Engineer: The target is the WGR domain-containing protein from a Neisseriales bacterium.
Target sequence: MIYMVNHQKQRFYWLSIQEDIFGQWCVVKVYGGLNNSHYREIWEACESRILASQRMFDIENVRRKRGYIYANTKTPEDYVLTPEIIN
Starting antibody Fv, VH then VL: VH: QVQLQQPGAELVKPGASVKLSCKASGYTFTKSVIHWVKQRPGRGLEWIGRIVPSKGKAKYNEKFKSKATLTVDKPSSTAYMQLSSLTSEDSAVYYCARSTRDTYNAMDYWGQGTTLTVSS VL: QAVVTQESALTTSPGETVTLTCRSSTGAPILSFIRNWVQEKPDHLFTGLIGGINNRVPGVPARFSGSLIGDKAALTITGAQTEDEAIYFCALYRNGFYVFGGGTKLTVL

Co-folded model of the target and the binder:
Amino acid sequence: MIYMVNHQKQRFYWLSIQEDIFGQWCVVKVYGGLNNSHYREIWEACESRILASQRMFDIENVRRKRGYIYANTKTPEDYVLTPEIIN
Amino acid sequence: QVQLQQPGAELVKPGASVKLSCKASGYTFTKSVIHWVKQRPGRGLEWIGRIVPSKGKAKYNEKFKSKATLTVDKPSSTAYMQLSSLTSEDSAVYYCARSTRDTYNAMDYWGQGTTLTVSS
Amino acid sequence: QAVVTQESALTTSPGETVTLTCRSSTGAPILSFIRNWVQEKPDHLFTGLIGGINNRVPGVPARFSGSLIGDKAALTITGAQTEDEAIYFCALYRNGFYVFGGGTKLTVL
């Protein structure tokens, strides 16, 4: 599981590898704004766990080049839900 | 017209086994998964497991791995759950429910449930 | 082991907006992937309302919507009706496994 935040843009990006309910390996992508409840959840099907891992690292690399950094001290849930409380 | 048909009641003795059925109609059975859910009064819902009819593969709640066995019969569009070594703790209403990809894996349609009574 | 917590009961009136919440012991709903809101009416009549956080099942009235509020998933009924009196369950989904909440009994007076 990989959780990344772009503090300048106030956005998050969460990545995991999971089986869907049909047993298909997927890269699960959840991304949106830190300060609102708008987000997208996308399940990208992959032919294997290994291919899902490779795909996840490719997506991660693109996000690092766009100024996303790892959120090492808290879970993605903490980052997604905390800004709504500040309002 | 999606339907999941279950028998209304089953009465069995402790120590026996029972095989509960769930007949699907009104959609393509192999394009779904079938969940099984236990309900006891005052205890809410417990997810037992799910089976993928196209693959015949099941996943189970750890609590039920030694209790339940999920199977399907594709020609009859019927899912089955066998419960073994029955005790009074198995007395409950048992539901089947489906999920599909096009409803974002929601458990959109449920059977009416089978009331299982394990009576000594 | 995840515990899914819901209000045990809520009371509302016809025409009012009511929000039911669902929280996981393992963290906020996104990590737990709350996948389902399900309605139970008398005589064990179950129907699915919401898949994922906010995907309404076809045929479900538009007054039902899903959202995230703080560390909780929420089901909002905008303009509650007397036929909405029911028990509402949420469920977590993670890696092929489901866990249900304890259910919220909604009374509409």
Every structure here, and every effect of a sequence change, is inferred by computer prediction, not measured.

Engineer: Round 1 is H:S99Q + L:A28P + L:F33S. H: and L: mark the binder's chains, each numbered sequentially; residues without a prefix are the target's. In CDR-H3, H:S99 only grazes I21 and F22. In CDR-L1, L:A28 has no lasting contact, while L:F33 lies against W14 and Q18. Do these changes reduce how well the binder holds onto the target?

Analyst: No, the predicted hold is unaffected, so the template stays as it is. H:Q99 now rests on I21, but L:S33 loses the ring's contacts and L:P28 still touches nothing. The pose shifts, and H:K55 loses its hydrogen bond to the backbone of F22 while H:N105 leaves I21. Possibly the longer glutamine offsets some of what the small serine gives up.

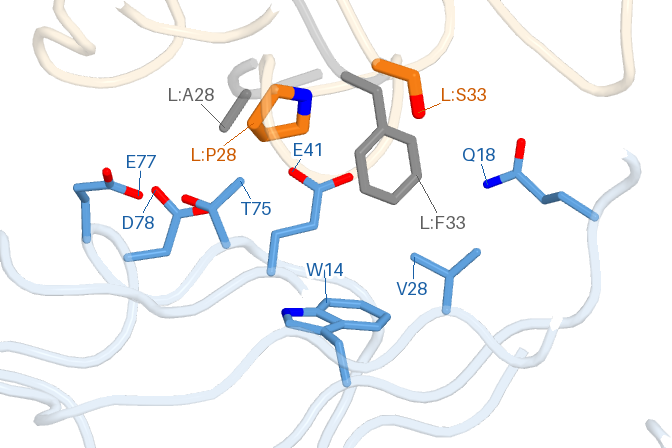
Close-up of L:F33S and L:A28P near target residues W14, Q18 and E41, with old side chains gray, new ones orange and the target's residues blue. Only one of the repeated predictions is pictured each time, with dashes for its possible hydrogen bonds; a bond that most other predictions lack is treated as absent in the text.

Engineer: Round 2 is H:Y104R + L:I53A. H:Y104, in CDR-H3, has no steady partner; L:I53, in CDR-L2, sits on Y39. Does this pair sacrifice binding strength?

Analyst: No, predicted strength improves, and both changes enter the template. H:R104 still finds no partner, and L:A53 now rests on E41. The pose shifts: L:P29 meets W14, L:I34 meets W43, and the backbone of L:S32 hydrogen-bonds to Q18. In exchange, L:F33 leaves W14 and L:Y93 leaves W43. The new arrangement may explain the gain, but nothing separates the two changes.

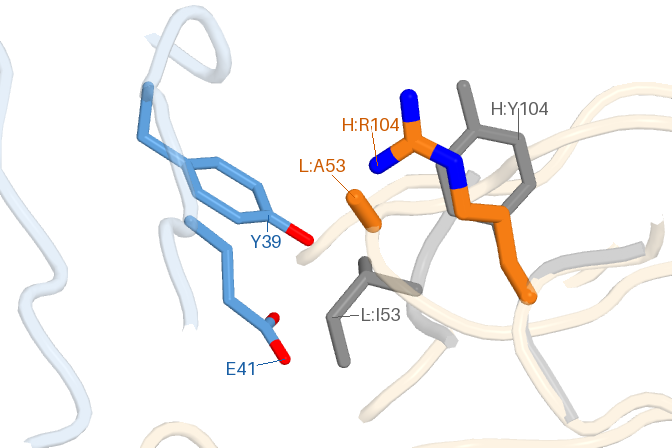
Close-up of L:I53A and H:Y104R near target residues Y39 and E41, with the old binder laid onto the new pose.

Engineer: Round 3 is H:V33W + L:A53Y + L:Y98V. H:V33, in CDR-H1, nestles against I21 and F22; L:A53 rests on E41; L:Y98, in CDR-L3, lies on I21. Would this hurt how the binder sticks to the target?

Analyst: Yes, it's predicted to hurt badly, and the template stands. The model no longer places the binder reliably, so no new contacts can be read for any of the three. One plausible cause is bulk, since tryptophan is far larger than the valine it replaces beside I21 and F22. The other two changes could share the blame.

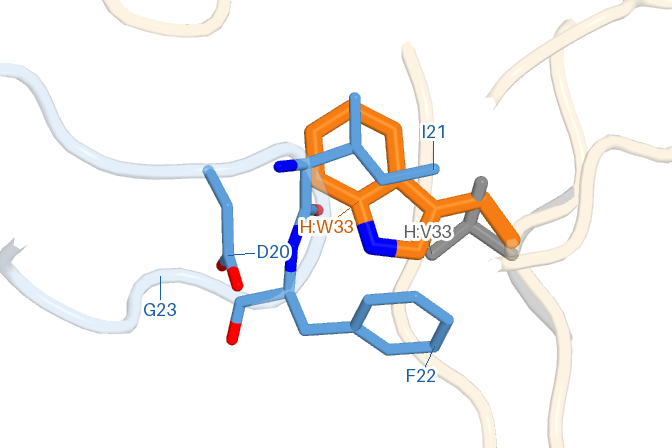
Close-up of H:V33W near target residues D20, I21, F22 and G23, with the variant laid onto the earlier design's pose.

Engineer: Round 4 is H:R101V + L:A53D + L:R94Y. H:R101, in CDR-H3, forms a salt bridge with D20 and covers F22. L:A53 rests on E41, and L:R94, in CDR-L3, skims M1 and Q18. What's the likely effect?

Analyst: Likely no real change in binding, so the template is kept. H:V101 stays on F22 but, being uncharged, loses the salt bridge. L:D53 merely grazes Y39. L:Y94 spreads over M1, Q18, P76, E77 and L81 and hydrogen-bonds to E77. L:S32 and L:F33 reach P76, and L:Y93 reaches W43, though L:S32 drops its backbone bond to Q18. The tyrosine's broad contact may compensate for the missing charge pair.

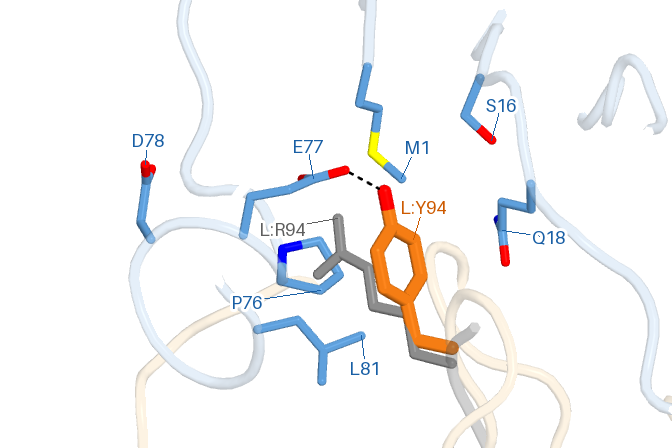
Close-up of L:R94Y near target residues M1, Q18, P76, E77 and L81.

Engineer: Round 5 is L:F33Y + L:N95F. In the template L:F33 has no lasting contact, and L:N95, in CDR-L3, just brushes Q18. If both went into the binder, would the complex be more or less stable?

Analyst: About equally stable, by prediction; the template doesn't change. L:Y33 remains without a partner. L:F95 lies on Q18 and makes a backbone hydrogen bond to it. The contacts don't explain why this apparent gain brings no predicted benefit.

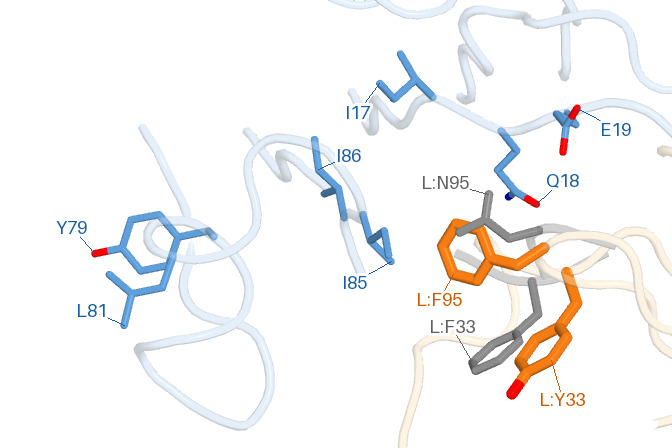
Close-up of L:N95F and L:F33Y near target residues Q18, E19 and L81.

Engineer: Round 6 is H:G56D + L:F33W + L:R94Y. H:G56, in CDR-H2, and L:F33 both lack steady contacts; L:R94 skims M1 and Q18. Does this reduce the binder's hold?

Analyst: No, the hold is predicted to be unaffected, and the template remains. L:W33 spreads across W14, V28, V30 and E41, and L:Y94 rests on Q18, while H:D56 touches nothing. But the pose shifts: L:S32 loses its backbone bond to Q18, L:I34 leaves W43, and L:N54 loses its hydrogen bond to Y39. The large aromatic surface probably just pays for those losses.

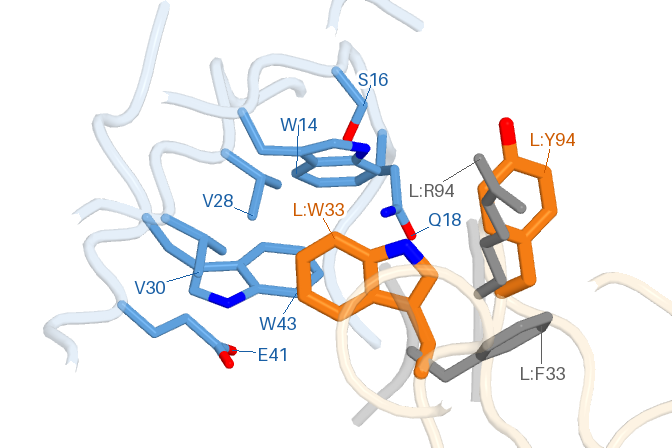
Close-up of L:R94Y and L:F33W near target residues W14, Q18, V28, V30 and E41, with the old binder laid onto the new pose.

Engineer: Round 7 is H:S32N + L:L31G. H:S32, in CDR-H1, grazes F22. L:L31, in CDR-L1, covers W14, V30 and Y39. Is binding strength sacrificed?

Analyst: Yes, some strength is predicted to be lost, so the template holds. H:N32 grazes F22 just as serine did. L:G31 only skims V28, V30 and E41, and in the shifted pose L:N54 loses its hydrogen bond to Y39. Glycine has no side chain to cover that greasy patch, which is the likelier cause, though H:S32N came along with it.

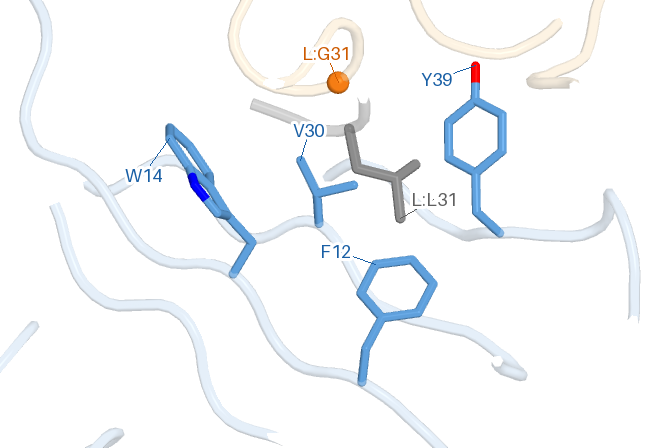
Close-up of L:L31G near target residues F12, W14, V30 and Y39.

Engineer: Round 8 is H:N105D + L:T26I + L:V99T. H:N105, in CDR-H3, sits on I21; L:T26, in CDR-L1, and L:V99, in CDR-L3, touch nothing steadily. Would this hurt binding?

Analyst: No, there is likely no real effect, and the template carries on. H:D105 keeps its place on I21, the two light-chain residues still lack contacts, and L:Y93 gains W43. With so little altered at the interface, a flat prediction is unsurprising.

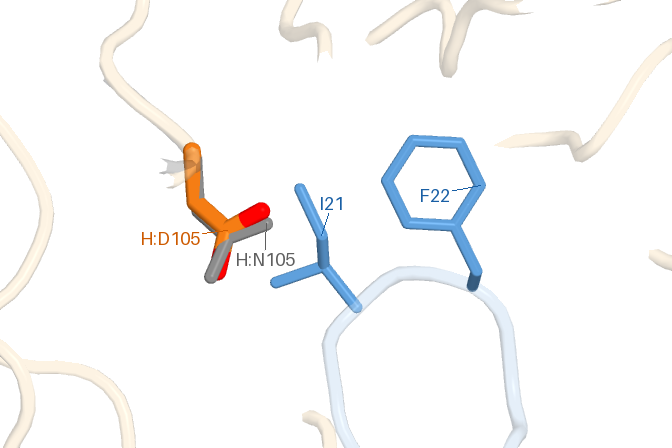
Close-up of H:N105D near target residues I21 and F22, with the old binder laid onto the new pose.

Engineer: Round 9 is L:S32D + L:G96I + L:F97Q. L:S32 rests on M1 and makes a backbone hydrogen bond to Q18; L:G96 and L:F97, in CDR-L3, have no steady contact. What's the likely effect?

Analyst: Likely a gain in binding, so all three join the template. L:D32 merely brushes Q18, L:I96 settles on E19, and L:Q97 stays free. The pose shifts, bringing H:H35 onto I21 but costing the salt bridge between H:K59 and E19, L:P29's contact with W14 and L:L31's with V30. The new side chain at L:96 may help, since glycine offered none, but the gain belongs to the set.

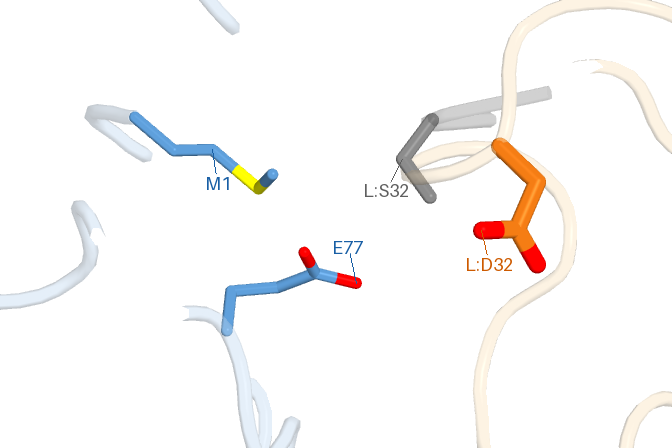
Close-up of L:S32D near target residues M1 and E77.

Engineer: Round 10 is H:V52I + H:N105E. H:V52, in CDR-H2, rests on F22, and H:N105 on I21. Would the complex be more or less stable?

Analyst: Less stable, by prediction, and the template is retained. H:I52 still covers F22, and H:K55 regains its hydrogen bond to the backbone of F22. H:E105 touches I21 and F22 but lies close to D20, another negative charge. Repulsion there is a reasonable suspicion, though a modest one: aspartate at the same position made no real difference in round 8.

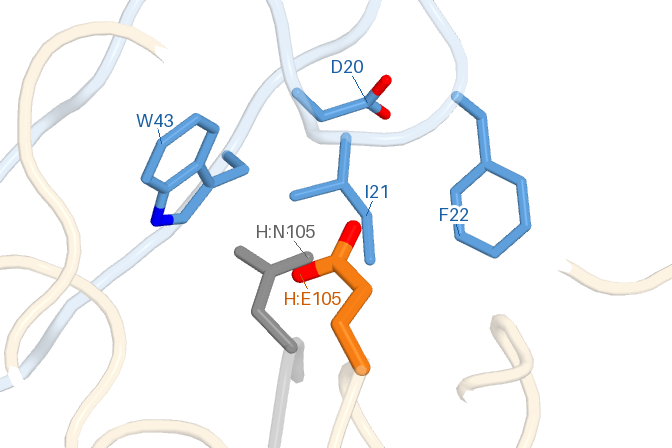
Close-up of H:N105E near target residues D20, I21, F22 and W43.

Engineer: Round 11 is H:S32A + L:F33Y + L:R94K. H:S32 grazes F22, L:F33 now rests on V30, and L:R94 brushes Q18. Does this weaken the hold?

Analyst: Yes, the hold is predicted to be reduced, so the template stays. H:A32 and L:K94 keep the same light touches, while L:Y33 loses V30. That loss is the only visible difference and a weak explanation, because L:F33Y was also present in round 5 without harm.

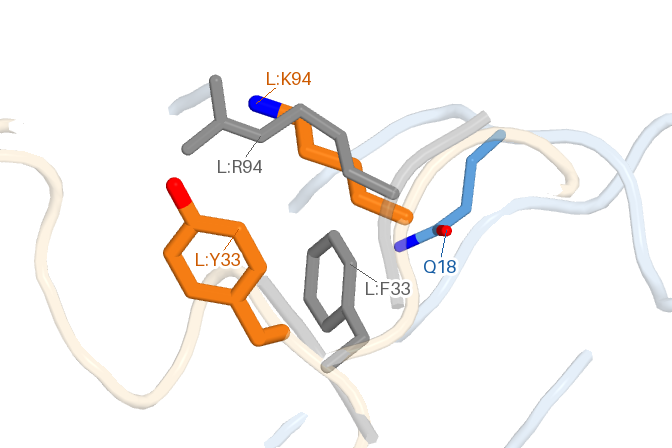
Close-up of L:F33Y and L:R94K near target residue Q18, with the old binder laid onto the new pose.

Engineer: Round 12 is H:S32A + L:R35P + L:A53I. H:S32 grazes F22. L:R35, in CDR-L1, hydrogen-bonds to Y39 and forms a salt bridge with E41. L:A53 rests on Y39 and E41. Does this sacrifice strength?

Analyst: No, strength is predicted to improve, and the template takes all three, returning L:53 to its starting isoleucine. H:A32 still grazes F22, and L:P35 touches nothing. L:I53 lies on V30 and Y39 and makes a backbone hydrogen bond to E41. In the shifted pose H:R104 reaches W43, while H:N105 leaves I21. Isoleucine's larger greasy surface may outweigh the lost charge pair, but the three changes aren't separated.

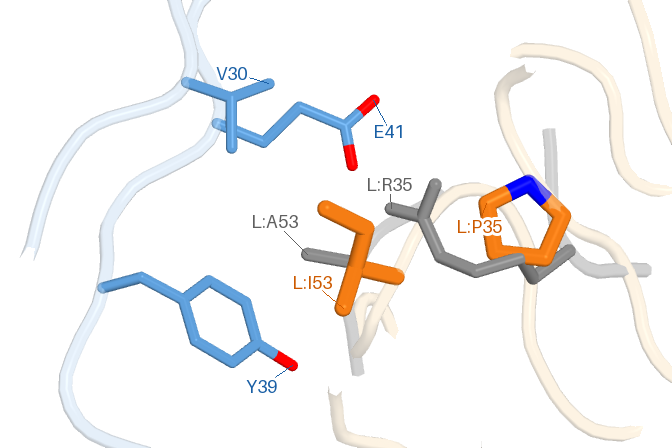
Close-up of L:A53I and L:R35P near target residues V30, Y39 and E41.

Engineer: Round 13 is H:S99G + L:D32P. H:S99 grazes I21 and F22; L:D32 skims M1 and W14. Would this hurt binding?

Analyst: No, it should actually help, according to the prediction, and both changes go forward. H:G99 keeps the same light touch. L:P32 sits on W14 and makes a backbone hydrogen bond to Q18, although H:H35 and L:Y98 both leave I21. Nonpolar proline probably suits W14 better than charged aspartate does.

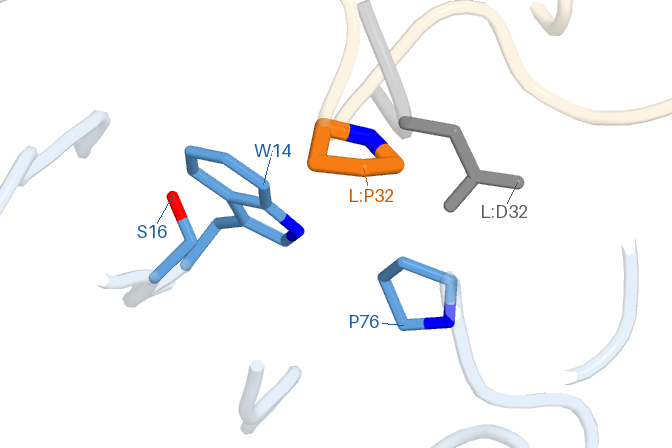
Close-up of L:D32P near target residues W14, S16 and P76, with the old binder laid onto the new pose.

Engineer: Round 14 is L:F33Y + L:Q97R. L:F33 now lies on V80 and L81; L:Q97 has no steady partner. What's the likely effect?

Analyst: Likely no real change, so the template is untouched. L:Y33 gives up V80 and L81, and L:R97 remains without contact. The contacts don't show what makes up for the loss; perhaps phenylalanine's contact there contributes little.

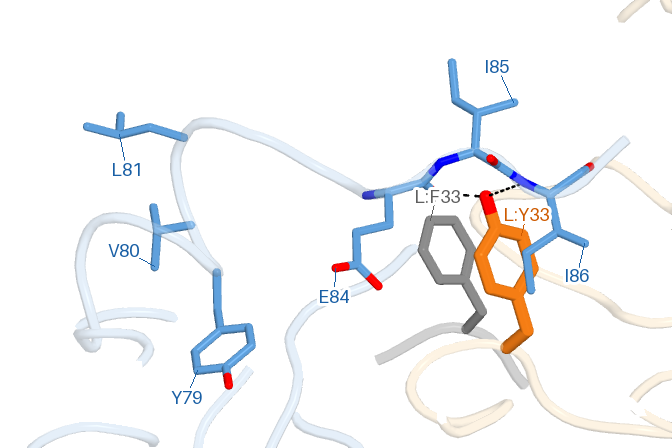
Close-up of L:F33Y near target residues Y79, V80, L81 and E84.

Engineer: Round 15 is H:V52I + L:L31I + L:Y93G. H:V52 rests on F22, and L:L31 on W14 and V30. L:Y93, in CDR-L3, hydrogen-bonds to the backbone of E19, D20 and I21 and lies on I21 and W43. More stable or less?

Analyst: Less stable, the prediction says, and the template survives. Both isoleucines keep their predecessors' contacts, but L:G93 only brushes Q18. H:R104 loses its hydrogen bond to the backbone of E41, and L:N95 loses its packing on Q18 and its bond to the backbone of E19. H:K55, H:N105 and L:P29 gain contacts with F22, I21 and W14. Removing the tyrosine side chain, with its ring and hydroxyl, is the likeliest cause.

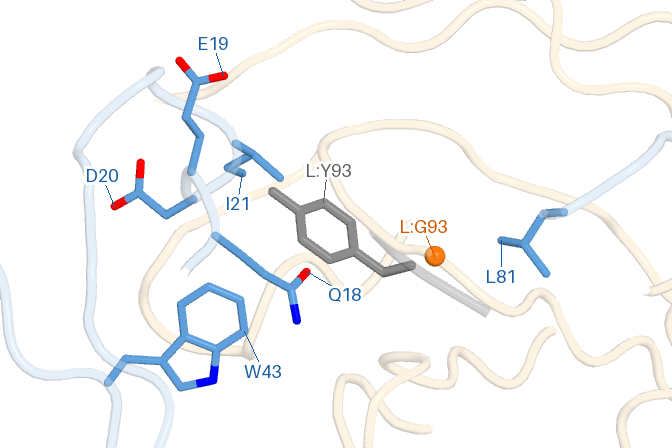
Close-up of L:Y93G near target residues Q18, E19, D20, I21 and W43.

Engineer: Round 16 is L:L92Y + L:I96L. L:L92, in CDR-L3, rests on L81, and L:I96 on E19. Does the pair reduce the hold?

Analyst: Yes, the hold is predicted to be reduced, and the template is unchanged. L:Y92 loses L81, while L:L96 touches E19 and I21. The pose shifts: H:N105 and L:Y98 gain I21, but H:R104 leaves W43, L:P32 loses its backbone bond to Q18, and L:F33 leaves L81. Those losses may outweigh the gains, though neither change can be singled out.

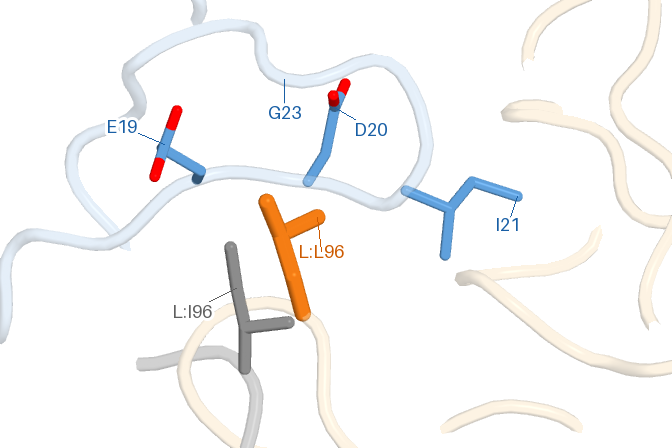
Close-up of L:I96L near target residues E19, D20, I21 and G23.

Engineer: Which design is the overall best?

Analyst: The one formed in round 13, predicted to bind far better than the start. It carries H:S32A + H:S99G + H:Y104R + L:S32P + L:R35P + L:G96I + L:F97Q.
Best design, VH then VL: VH: QVQLQQPGAELVKPGASVKLSCKASGYTFTKAVIHWVKQRPGRGLEWIGRIVPSKGKAKYNEKFKSKATLTVDKPSSTAYMQLSSLTSEDSAVYYCARGTRDTRNAMDYWGQGTTLTVSS VL: QAVVTQESALTTSPGETVTLTCRSSTGAPILPFIPNWVQEKPDHLFTGLIGGINNRVPGVPARFSGSLIGDKAALTITGAQTEDEAIYFCALYRNIQYVFGGGTKLTVL

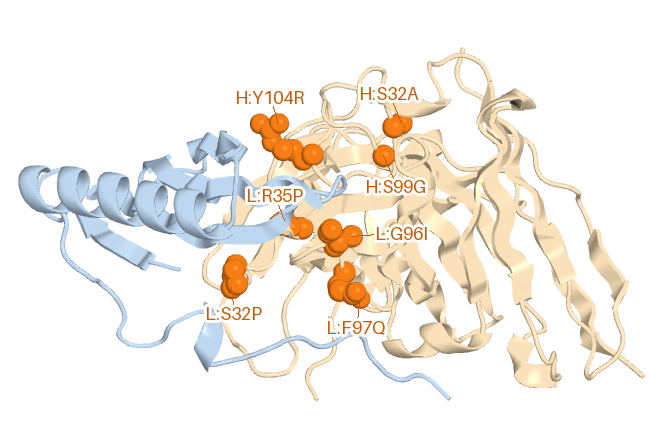
The whole final complex, target pale blue and binder pale orange, with the side chains that differ from the start as orange spheres.

Engineer: What does this target want from a binder?

Analyst: The predictions favor a snug, mostly nonpolar surface with well-placed hydrogen bonds. On the heavy chain, H:V33 and H:V52 cover I21 and F22. Compact side chains seem to suit them: tryptophan at H:33 came with a collapse, and isoleucine at H:52 appeared only in losing combinations. H:R50 hydrogen-bonds to the backbone of I21. H:R101 pairs with D20, yet valine there cost nothing overall in its combination, so that charge looks useful rather than essential. H:R104 bonds to the backbone of E41 and rests on W43.

On the light chain, L:31 needs a greasy side chain over W14 and V30, and glycine is best avoided. L:P32 suits W14, and L:I53 suits V30 and Y39. L:Y93 deserves keeping for its bonds to the backbone of E19, D20 and I21. L:N95 adds bonds to Q18 and E19, though phenylalanine was tolerated in an earlier template. L:I96 on E19 looks favorable, but leucine is unproven. L:33 is forgiving, and changes at L:94 never brought a predicted gain. Extra negative charge near D20 is a risk, most clearly as glutamate at H:105. Most of these changes came in groups, so each lesson is a lead to test alone.